Designing a Nanobody Against a Translation Initiation Inhibitor

How does a protein grip a surface that is both greasy and charged? This site on the target, a translation initiation inhibitor, sets valine and leucine among glutamates, arginines and glycine-containing loops. A binder has to cover the nonpolar parts while leaving the polar ones either paired or open to water.

The target sequence: MTLDDASRDATHRPEDARMPQFQNDPTLPAPLFPGSHMVIDDDFVFLSGLTAEDIQGGETVIGDMGEETRLVMRRVQRMLGSIGCEMTDVVRVDVHITDLDLIREMDAAYAEFFDACRYPARTCTQSPRLYGGAHVEITVMARRPAERQAEGPVEEGATGDANDGASE

The starting nanobody (VHH): EVQVVESGGGLVQPGGSLRLSCAASGFTFSFSNIVYGWYRQAPGNQHERVAIIGSSGKALYPDSVKGRFTISRDNAKNTGYLQMNSLKSEDTAVYYCAALDIETDEGLYWGQGTQVTVSS

Co-folded model of the target and the binder:
């Protein structure tokens, strides 16, 4: 099955097709599940679902739908910031809550993080239980801005935490 | 360097009242970003959260204290409060303040506790 040796000598890639980066956020505890906090691809970053229980001290807000949401969204914002993304780069959000009757409370906190004219695409569903006893879990997908990808000597972001391409 | 310090515990008769205070200091941002919680622990028991007040000012209570306890905050004084009314013998415990600054990743800051004793 080594069928493509001849096709490599004239092609423009290998460095145009980067492998995804699988990483954990150093400010969060290591995942207790088989997942990465984020997976970074050429154009997108994918965050694992996050609950207040995943965040240091978050157990104190468990049961307050608004504060659980605010804590999670603030951490999402910081995680995205660590790789050069802003909340305006978010294009997809999946929300799981344990009680849809409290969706307005969640929405009030959630909305603080976006421009009302530019909400990302979203799904919100009720789940019977969430990991760690939380009442809100939020999963975010963001589009990596091409402008920030192109500015630094690193190919992906301006932070200097480059993948394999910073010196190449 | 963030610290929380409780005060206001003591001995009280059943049906009496106490007001606990939680003074927070040493953080770099607005106290409006602090979430205060009150926990209690009686000997031989696990700790129990008895009140939380969020940055929005919304308060939550478990059924065991609802209607008798009121949590509040004074952001100008960097202080949270727990007003405890209609105290019962089962409210006897060490009460701990906990503070969370949602702007940092440093987690929950605990006080050292203040004893509340409701003697029958």
């Amino acid at each position: 099955m080594t069928l493509d040796d001849a096709s490599r000598d004239a092609t423009h890639r290998p460095e145009d097709a980067r492998m995804p980066q699988f990483q954990n956020d150093p400010t969060l505890p290591a995942p207790l599940f088989p997942g990465s906090h984020m997976v970074i691809d050429d154009d997108f970053v994918f965050l694992s679902g996050l609950t207040a229980e995943d965040i240091q001290g978050g157990e104190t807000v468990i049961g307050d739908m608004g504060e659980e949401t605010r804590l999670v969204m603030r951490r999402v914002q910081r995680m995205l910031g660590s790789i050069g993304c802003e909340m305006t780069d978010v294009v997809r959000v999946d929300v799981h809550i344990t009680d849809l009757d409290l969706i307005r409370e969640m929405d009030a906190a959630y909305a603080e993080f976006f421009d009302a004219c530019r909400y990302p695409a979203r799904t919100c569903t009720q789940s019977p239980r969430l990991y760690g006893g939380a009442h809100v879990e939020i999963t975010v997908m963001a589009r990596r801005p091409a402008e920030r990808q192109a500015e630094g000597p690193v190919e992906e972001g301006a932070t200097g935490d480059a993948n394999d391409g910073a010196s190449e | 360097e963030v610290q929380v310090v409780e005060s206001g515990g003591g001995l009280v008769q059943p049906g009496g009242s106490l007001r606990l205070s939680c003074a927070a200091s040493g953080f770099t941002f607005s106290f409006s970003n602090i979430v205060y919680g009150w926990y209690r622990q009686a000997p031989g028991n696990q700790h129990e959260r008895v009140a939380i007040i969020g940055s929005s000012g919304k308060a939550l209570y478990p059924d065991s204290v609802k209607g008798r306890f009121t949590i509040s905050r004074d952001n100008a004084k960097n202080t949270g409060y727990l007003q405890m009314n209609s105290l019962k013998s089962e409210d006897t415990a060490v009460y701990y303040c906990a503070a969370l600054d949602i702007e940092t990743d440093e987690g929950l800051y605990w006080g050292q506790g203040t004893q509340v004793t409701v003697s029958s």

Every structure and outcome here is a computer prediction, and none comes from an experiment. Residues are numbered sequentially along each chain, not by an antibody scheme. Mutations are always in the binder, whose three variable loops are CDR1, CDR2 and CDR3.

At the start, binder Gly54 in CDR2 grazes target Glu67, while in CDR3, Asp105 rests on target Thr27 and Leu108 on target Gly57 and Thr60. Is binding enhanced by Gly54 to Arg, Asp105 to Tyr and Leu108 to His?

Result: No, predicted binding is greatly diminished. No reliable bound arrangement emerges. Added bulk may be the trouble, but no single mutation can be blamed.

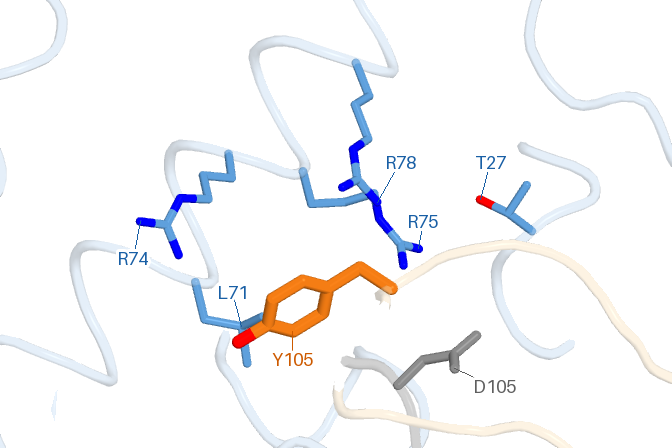
Asp105 to Tyr, with the old side chain gray, the new one orange, and target Thr27, Leu71, Arg74, Arg75 and Arg78 blue. Here and below, any dashes link polar atoms that lie close in one sampled model; a bond that most other predictions lack is treated as absent in the text.

Binder Leu60 in CDR2 lies against target Gly63 and Asp64. In which direction does Leu60 to Ile push binding when joined by Asp105 to Ser and Leu108 to Asp?

Result: Nowhere; predicted binding stays about level, and the starting design is retained. The mutant docks differently, with Ile60 on target Glu59 and Thr60, Ser105 hydrogen bonding to target Arg75 and the Thr27 backbone, and Asp108 just reaching target Gln56. The new contacts may offset those lost.

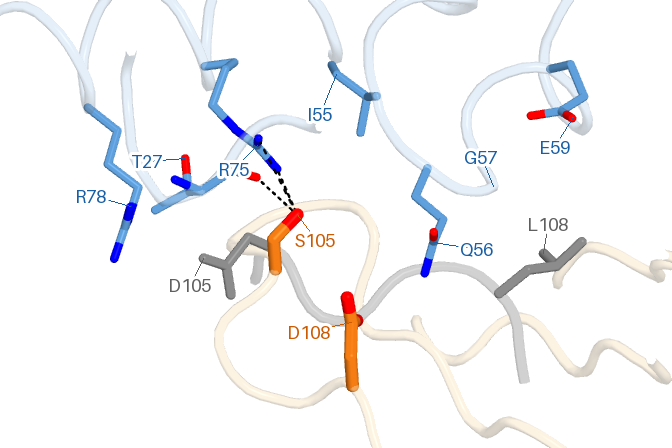
Asp105 to Ser and Leu108 to Asp, with target Thr27, Gln56, Gly57 and Arg75.

Binder Val35 in CDR1 meets target Val61. Does the Val35 to Leu mutant outperform the starting design?

Result: No, it is predicted to underperform badly. It cannot be placed on the target with confidence, which suggests that this contact has no room for a longer side chain.

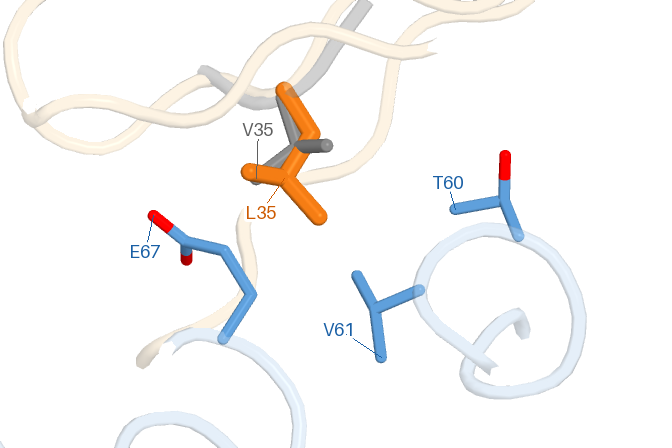
Val35 to Leu, laid onto the earlier pose, with target Thr60, Val61 and Glu67.

Binder Tyr36 in CDR1 has no lasting target contact, Leu60 touches target Gly63 and Asp64, and Thr104 in CDR3 brushes target Arg75 and Arg78. Do Tyr36 to Val, Leu60 to Ile and Thr104 to Asn undermine what the design does well?

Result: Yes, they undermine predicted binding. The docking is too uncertain for contacts to explain why.

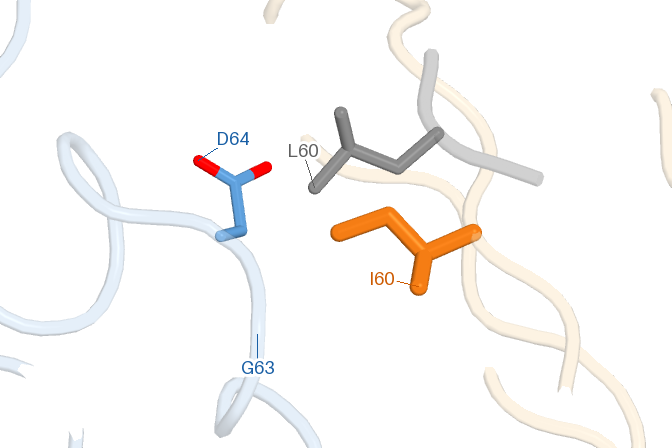
Leu60 to Ile, with target Gly63 and Asp64.

Binder Glu103 in CDR3 forms a salt bridge, a pairing of opposite charges, with target Arg74. Do Glu103 to Ala, Asp105 to Ser and Leu108 to Arg cost us anything?

Result: Yes, some modelled binding is lost. Ala103 hardly reaches target Arg74, and binder Tyr39 loses its hydrogen bond to target Thr60. Gains elsewhere, including a salt bridge from Arg108 to target Glu59 and a bond from the Ser105 backbone to target Arg75, apparently fail to compensate.

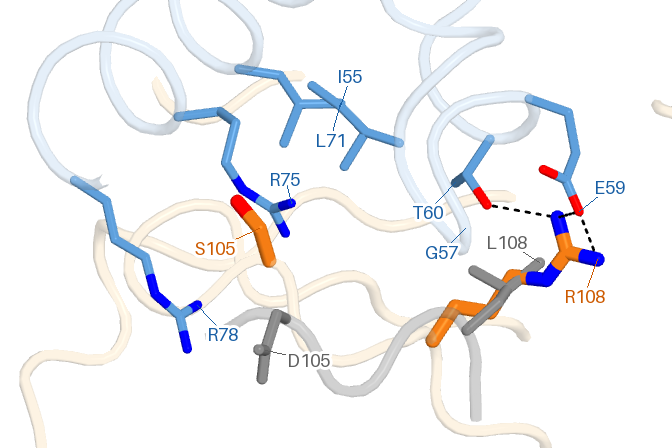
Leu108 to Arg and Asp105 to Ser, with target Glu59, Thr60 and Arg75.

Return to binder Tyr36, which makes no steady contact with the target. Is binding tighter or looser after Tyr36 to Val alone?

Result: Tighter, by prediction, and this becomes the best design so far. Val36 makes no steady contact either, so the benefit may come from within the nanobody. The earlier mutant containing it probably suffered from its other mutations.

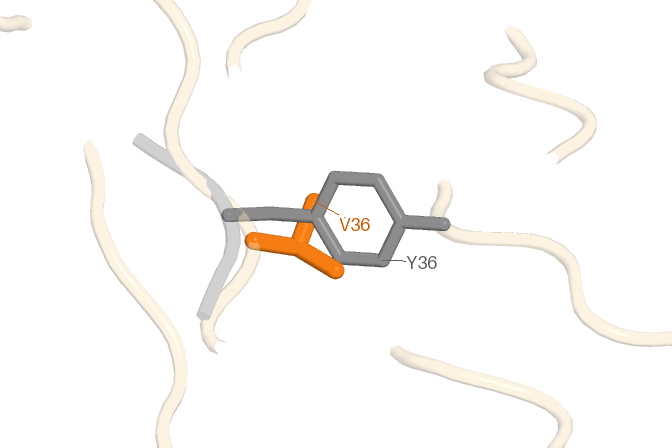
Tyr36 to Val, with no target residue near enough to draw.

With Val36 carried forward, binder Ser55 in CDR2 hydrogen bonds to target Glu67 and Arg70. Leu100 in CDR3 covers target Gly57, Thr60 and Leu71, and Asp105 meets target Thr27 and Arg78. Is binding enhanced by Ser55 to Gly, Leu100 to Lys and Asp105 to Glu?

Result: No, computed binding falls sharply, and no dependable pose remains. Removing a bonding hydroxyl and putting a charge on a largely nonpolar patch are both plausible causes.

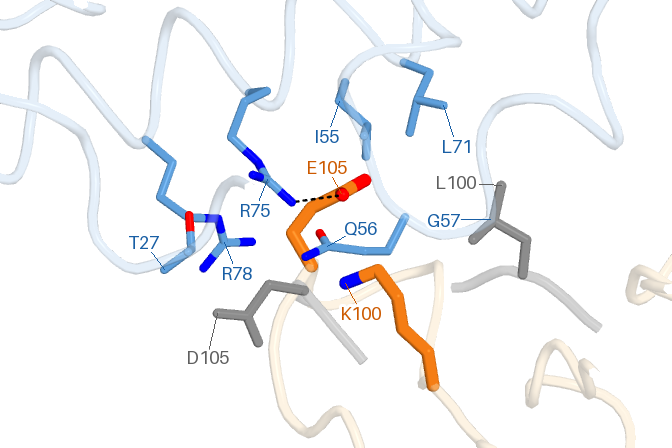
Asp105 to Glu and Leu100 to Lys, with target Thr27, Gly57, Leu71 and Arg78.

Binder Ile102 in CDR3 leans on target Leu71. Which way does Ile102 to Gln push binding?

Result: Steeply downward in the prediction. The nanobody docks another way, with Gln102 touching target Leu71 and hydrogen bonding to target Gln56, Gly57 and Arg75. These polar links seem a poor substitute for a hydrophobic contact.

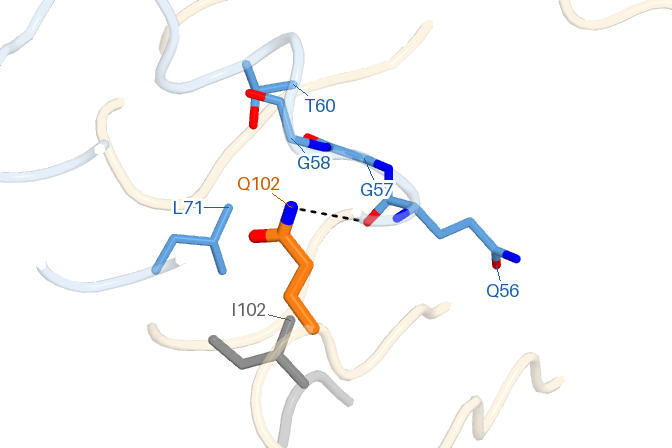
Ile102 to Gln, with the old binder laid onto the new pose beside target Gln56, Gly57 and Leu71.

Binder Ser56 in CDR2 only skims target Glu67. Does Ser56 to Met outperform the best design so far?

Result: No, it is expected to underperform. Met56 finds no lasting partner, and the binder shifts. Its Arg49 gains a salt bridge to target Glu59, but Val35 leaves target Val61, and Tyr39 and Arg49 lose their bonds to target Thr60, probably an unfavorable trade.

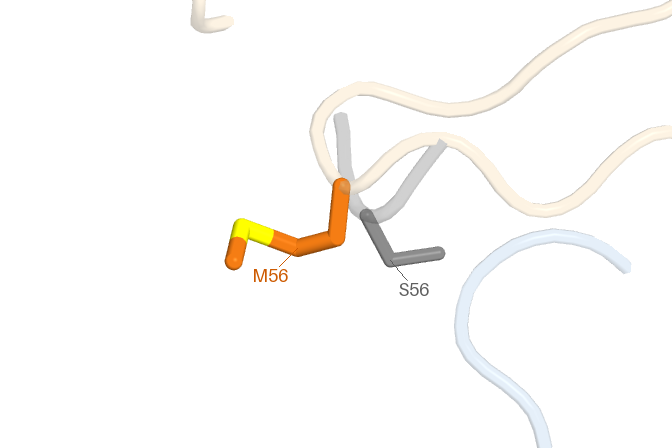
Ser56 to Met, with the old binder laid onto the new pose and no target residue near enough to draw.

Binder Ile52 in CDR2 touches target Val61, Ser55 bonds to target Glu67 and Arg70, and Gly107 in CDR3 grazes target Gln56 and Gly57. Do Ile52 to Met, Ser55 to Arg and Gly107 to Gln undermine the design?

Result: Yes, they weaken predicted binding. Arg55 pairs with target Glu67 but approaches target Arg74, which may repel it. The pose also slides, putting Met52 on target Gly57 and Thr60 and breaking the same Val35, Tyr39 and Arg49 contacts of the binder as before.

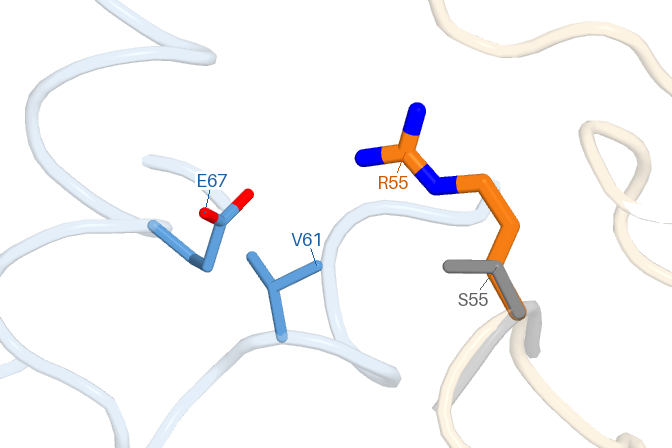
Ser55 to Arg, with the old binder laid onto the new pose beside target Val61 and Glu67.

While binder Ile52 sits on target Val61, Ala59 in CDR2 has no steady partner and Glu106 in CDR3 brushes target Gln56. Is there a cost to Ile52 to Val, Ala59 to Thr and Glu106 to Gly?

Result: No, the mutant gains modelled binding, and all three mutations are kept. Val52 rests on target Thr60, while Thr59 and Gly106 make no lasting contact. Binder Val35 now also reaches target Glu67, Arg49 bonds to the target Glu59 backbone, and Lys58 touches target Asp64. Smaller side chains may allow a closer fit, though the credit cannot be divided.

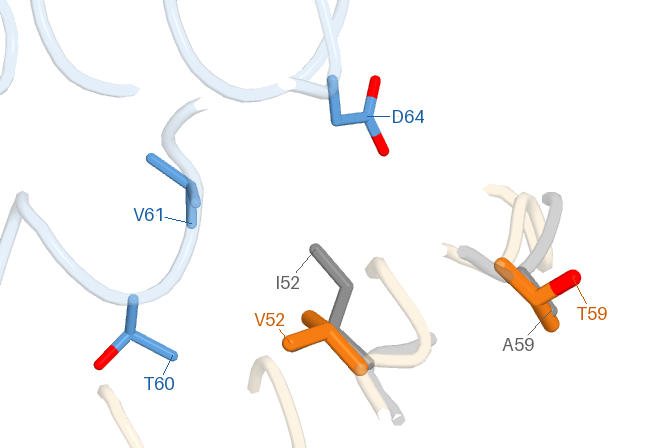
Ile52 to Val and Ala59 to Thr, with target Thr60, Val61 and Asp64.

In this new best design so far, binder Ser56 still skims target Glu67. Is binding tighter or looser after Ser56 to Arg?

Result: Much looser, as computed. Arg56 makes a salt bridge with target Glu67, but the binder moves, pulling Val35 off target Val61 and Glu67 and breaking the Tyr39 bond to target Thr60. As with methionine, a long side chain here seems to unseat the interface.

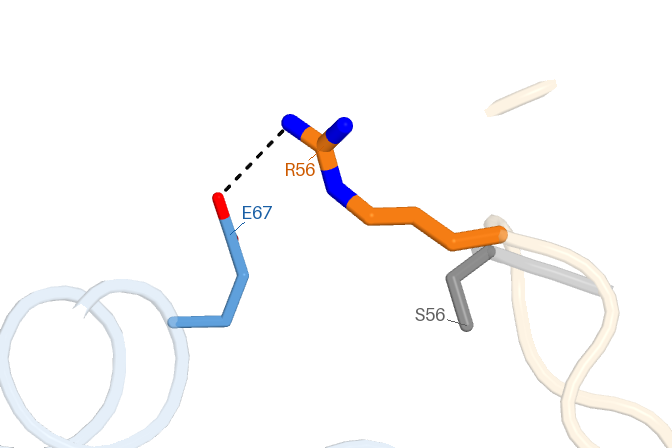
Ser56 to Arg, with the old binder laid onto the new pose beside target Glu67.

Binder Asp105 lies on target Thr27 and forms a salt bridge with target Arg78. Is binding enhanced by Asp105 to Asn?

Result: No, predicted binding is diminished. Asn105 hydrogen bonds to target Arg75 and Arg78, and binder Glu103 loses its packing against target Arg74. Asparagine has nearly the shape of aspartate, so the charge probably matters in this pose.

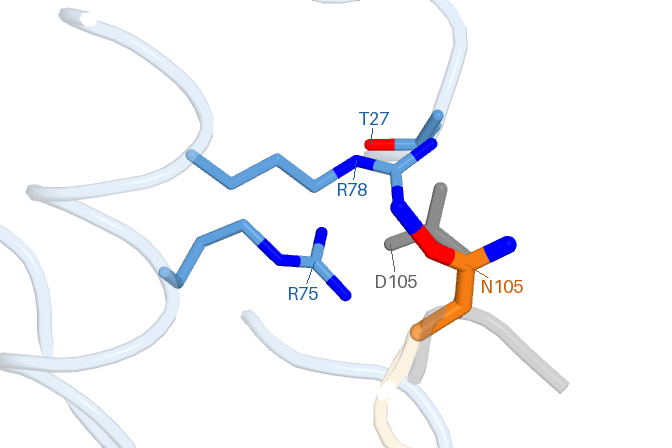
Asp105 to Asn, with target Thr27, Arg75 and Arg78.

Binder Ser55 bonds to target Glu67 through both backbone and side chain, and also to target Arg70. In which direction does Ser55 to Gly alone push binding?

Result: Far downward in the prediction, leaving no trustworthy pose. Glycine lacks the hydroxyl and may loosen the loop, which could also account for the earlier triple mutant that contained it.

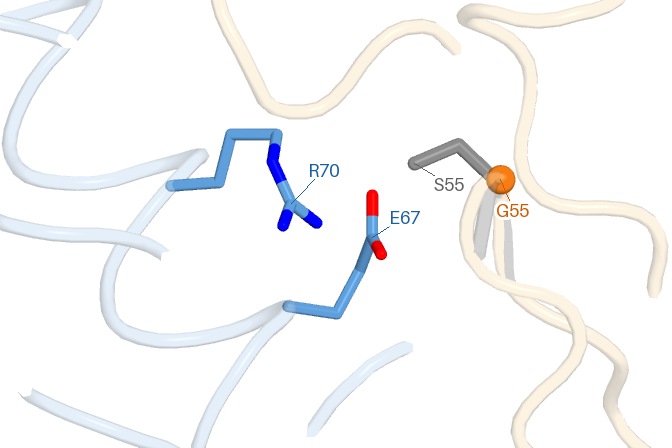
Ser55 to Gly, laid onto the earlier pose, with target Glu67 and Arg70.

Binder Glu103 lies against target Arg74 and pairs with its charge. Does Glu103 to Asn outperform the best design so far?

Result: Yes, it is predicted to outperform, and the mutation is kept. Asn103 hydrogen bonds to target Arg74 in place of the salt bridge. A neutral partner appears sufficient, although the contacts do not explain why it does better.

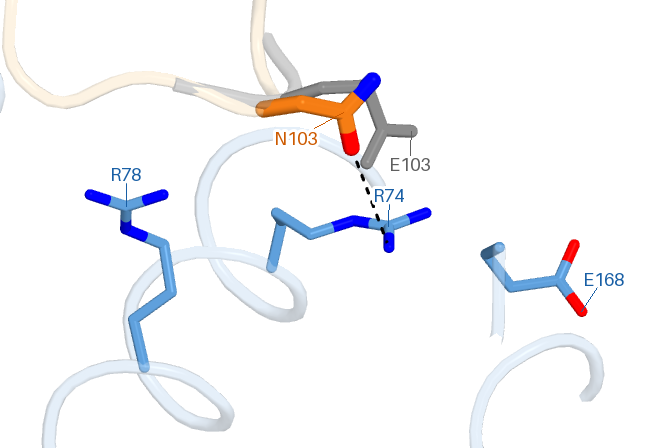
Glu103 to Asn, with target Arg74, Arg78 and Glu168.

Binder Leu60 now touches target Gly63, Asn103 bonds to target Arg74, and Thr104 grazes target Arg75 and Arg78. Do Leu60 to Ile, Asn103 to Glu and Thr104 to Asn undermine this interface?

Result: Yes, modelled binding suffers heavily. Ile60 touches target Gly63 and Asp64, and Glu103 regains its salt bridge, but binder Asp105 slips off target Thr27 and Leu108 off target Thr60. CDR3 may be less well seated, and undoing the previous gain probably contributes.

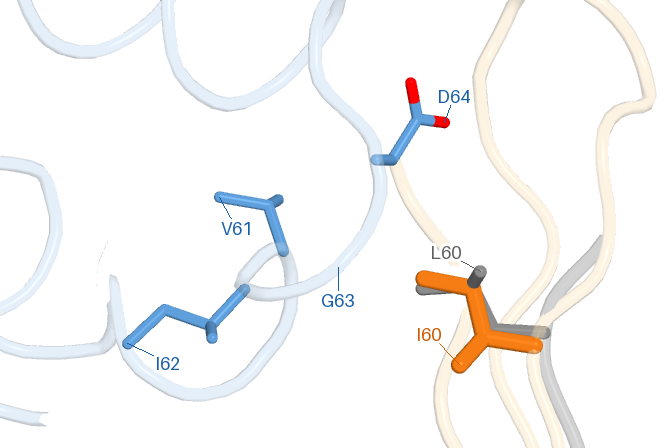
Leu60 to Ile, with target Val61, Ile62, Gly63 and Asp64.

The best design overall carries Tyr36 to Val, Ile52 to Val, Ala59 to Thr, Glu103 to Asn and Glu106 to Gly. It is predicted to bind far better than the start, through a confidently modelled interface.

Its sequence: EVQVVESGGGLVQPGGSLRLSCAASGFTFSFSNIVVGWYRQAPGNQHERVAVIGSSGKTLYPDSVKGRFTISRDNAKNTGYLQMNSLKSEDTAVYYCAALDINTDGGLYWGQGTQVTVSS

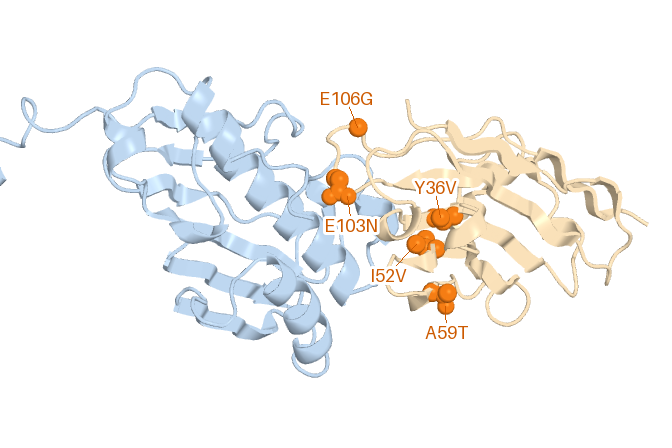
The whole final complex, with the target pale blue, the binder pale orange and the side chains that differ from the start as orange spheres.

What does this target want from a binder? The predictions favor hydrophobic side chains on its uncharged surface: binder Val35 on target Val61, Val52 and Leu108 on target Thr60, Leu60 on target Gly63, and Leu100 and Ile102 on target Leu71. Away from the contacts, they prefer valine to tyrosine at binder position 36.

They also favor well-placed polar partners. The binder's framework supplies Tyr39 for target Thr60 and Arg49 for the backbone of target Glu59, Thr60 and Ile62. Binder Ser55 offers a small hydroxyl to target Glu67 and Arg70, Asn103 a neutral amide to target Arg74, Asp105 a negative charge to target Arg78, and Lys58 a positive one to target Glu105.

In the binder, the predictions argue against leucine at 35, glycine at 55, long side chains at 56, glutamine at 102, and combining Ile60 with Asn104. They also disfavor gaining a salt bridge at the expense of the contacts around target Thr60 and Val61.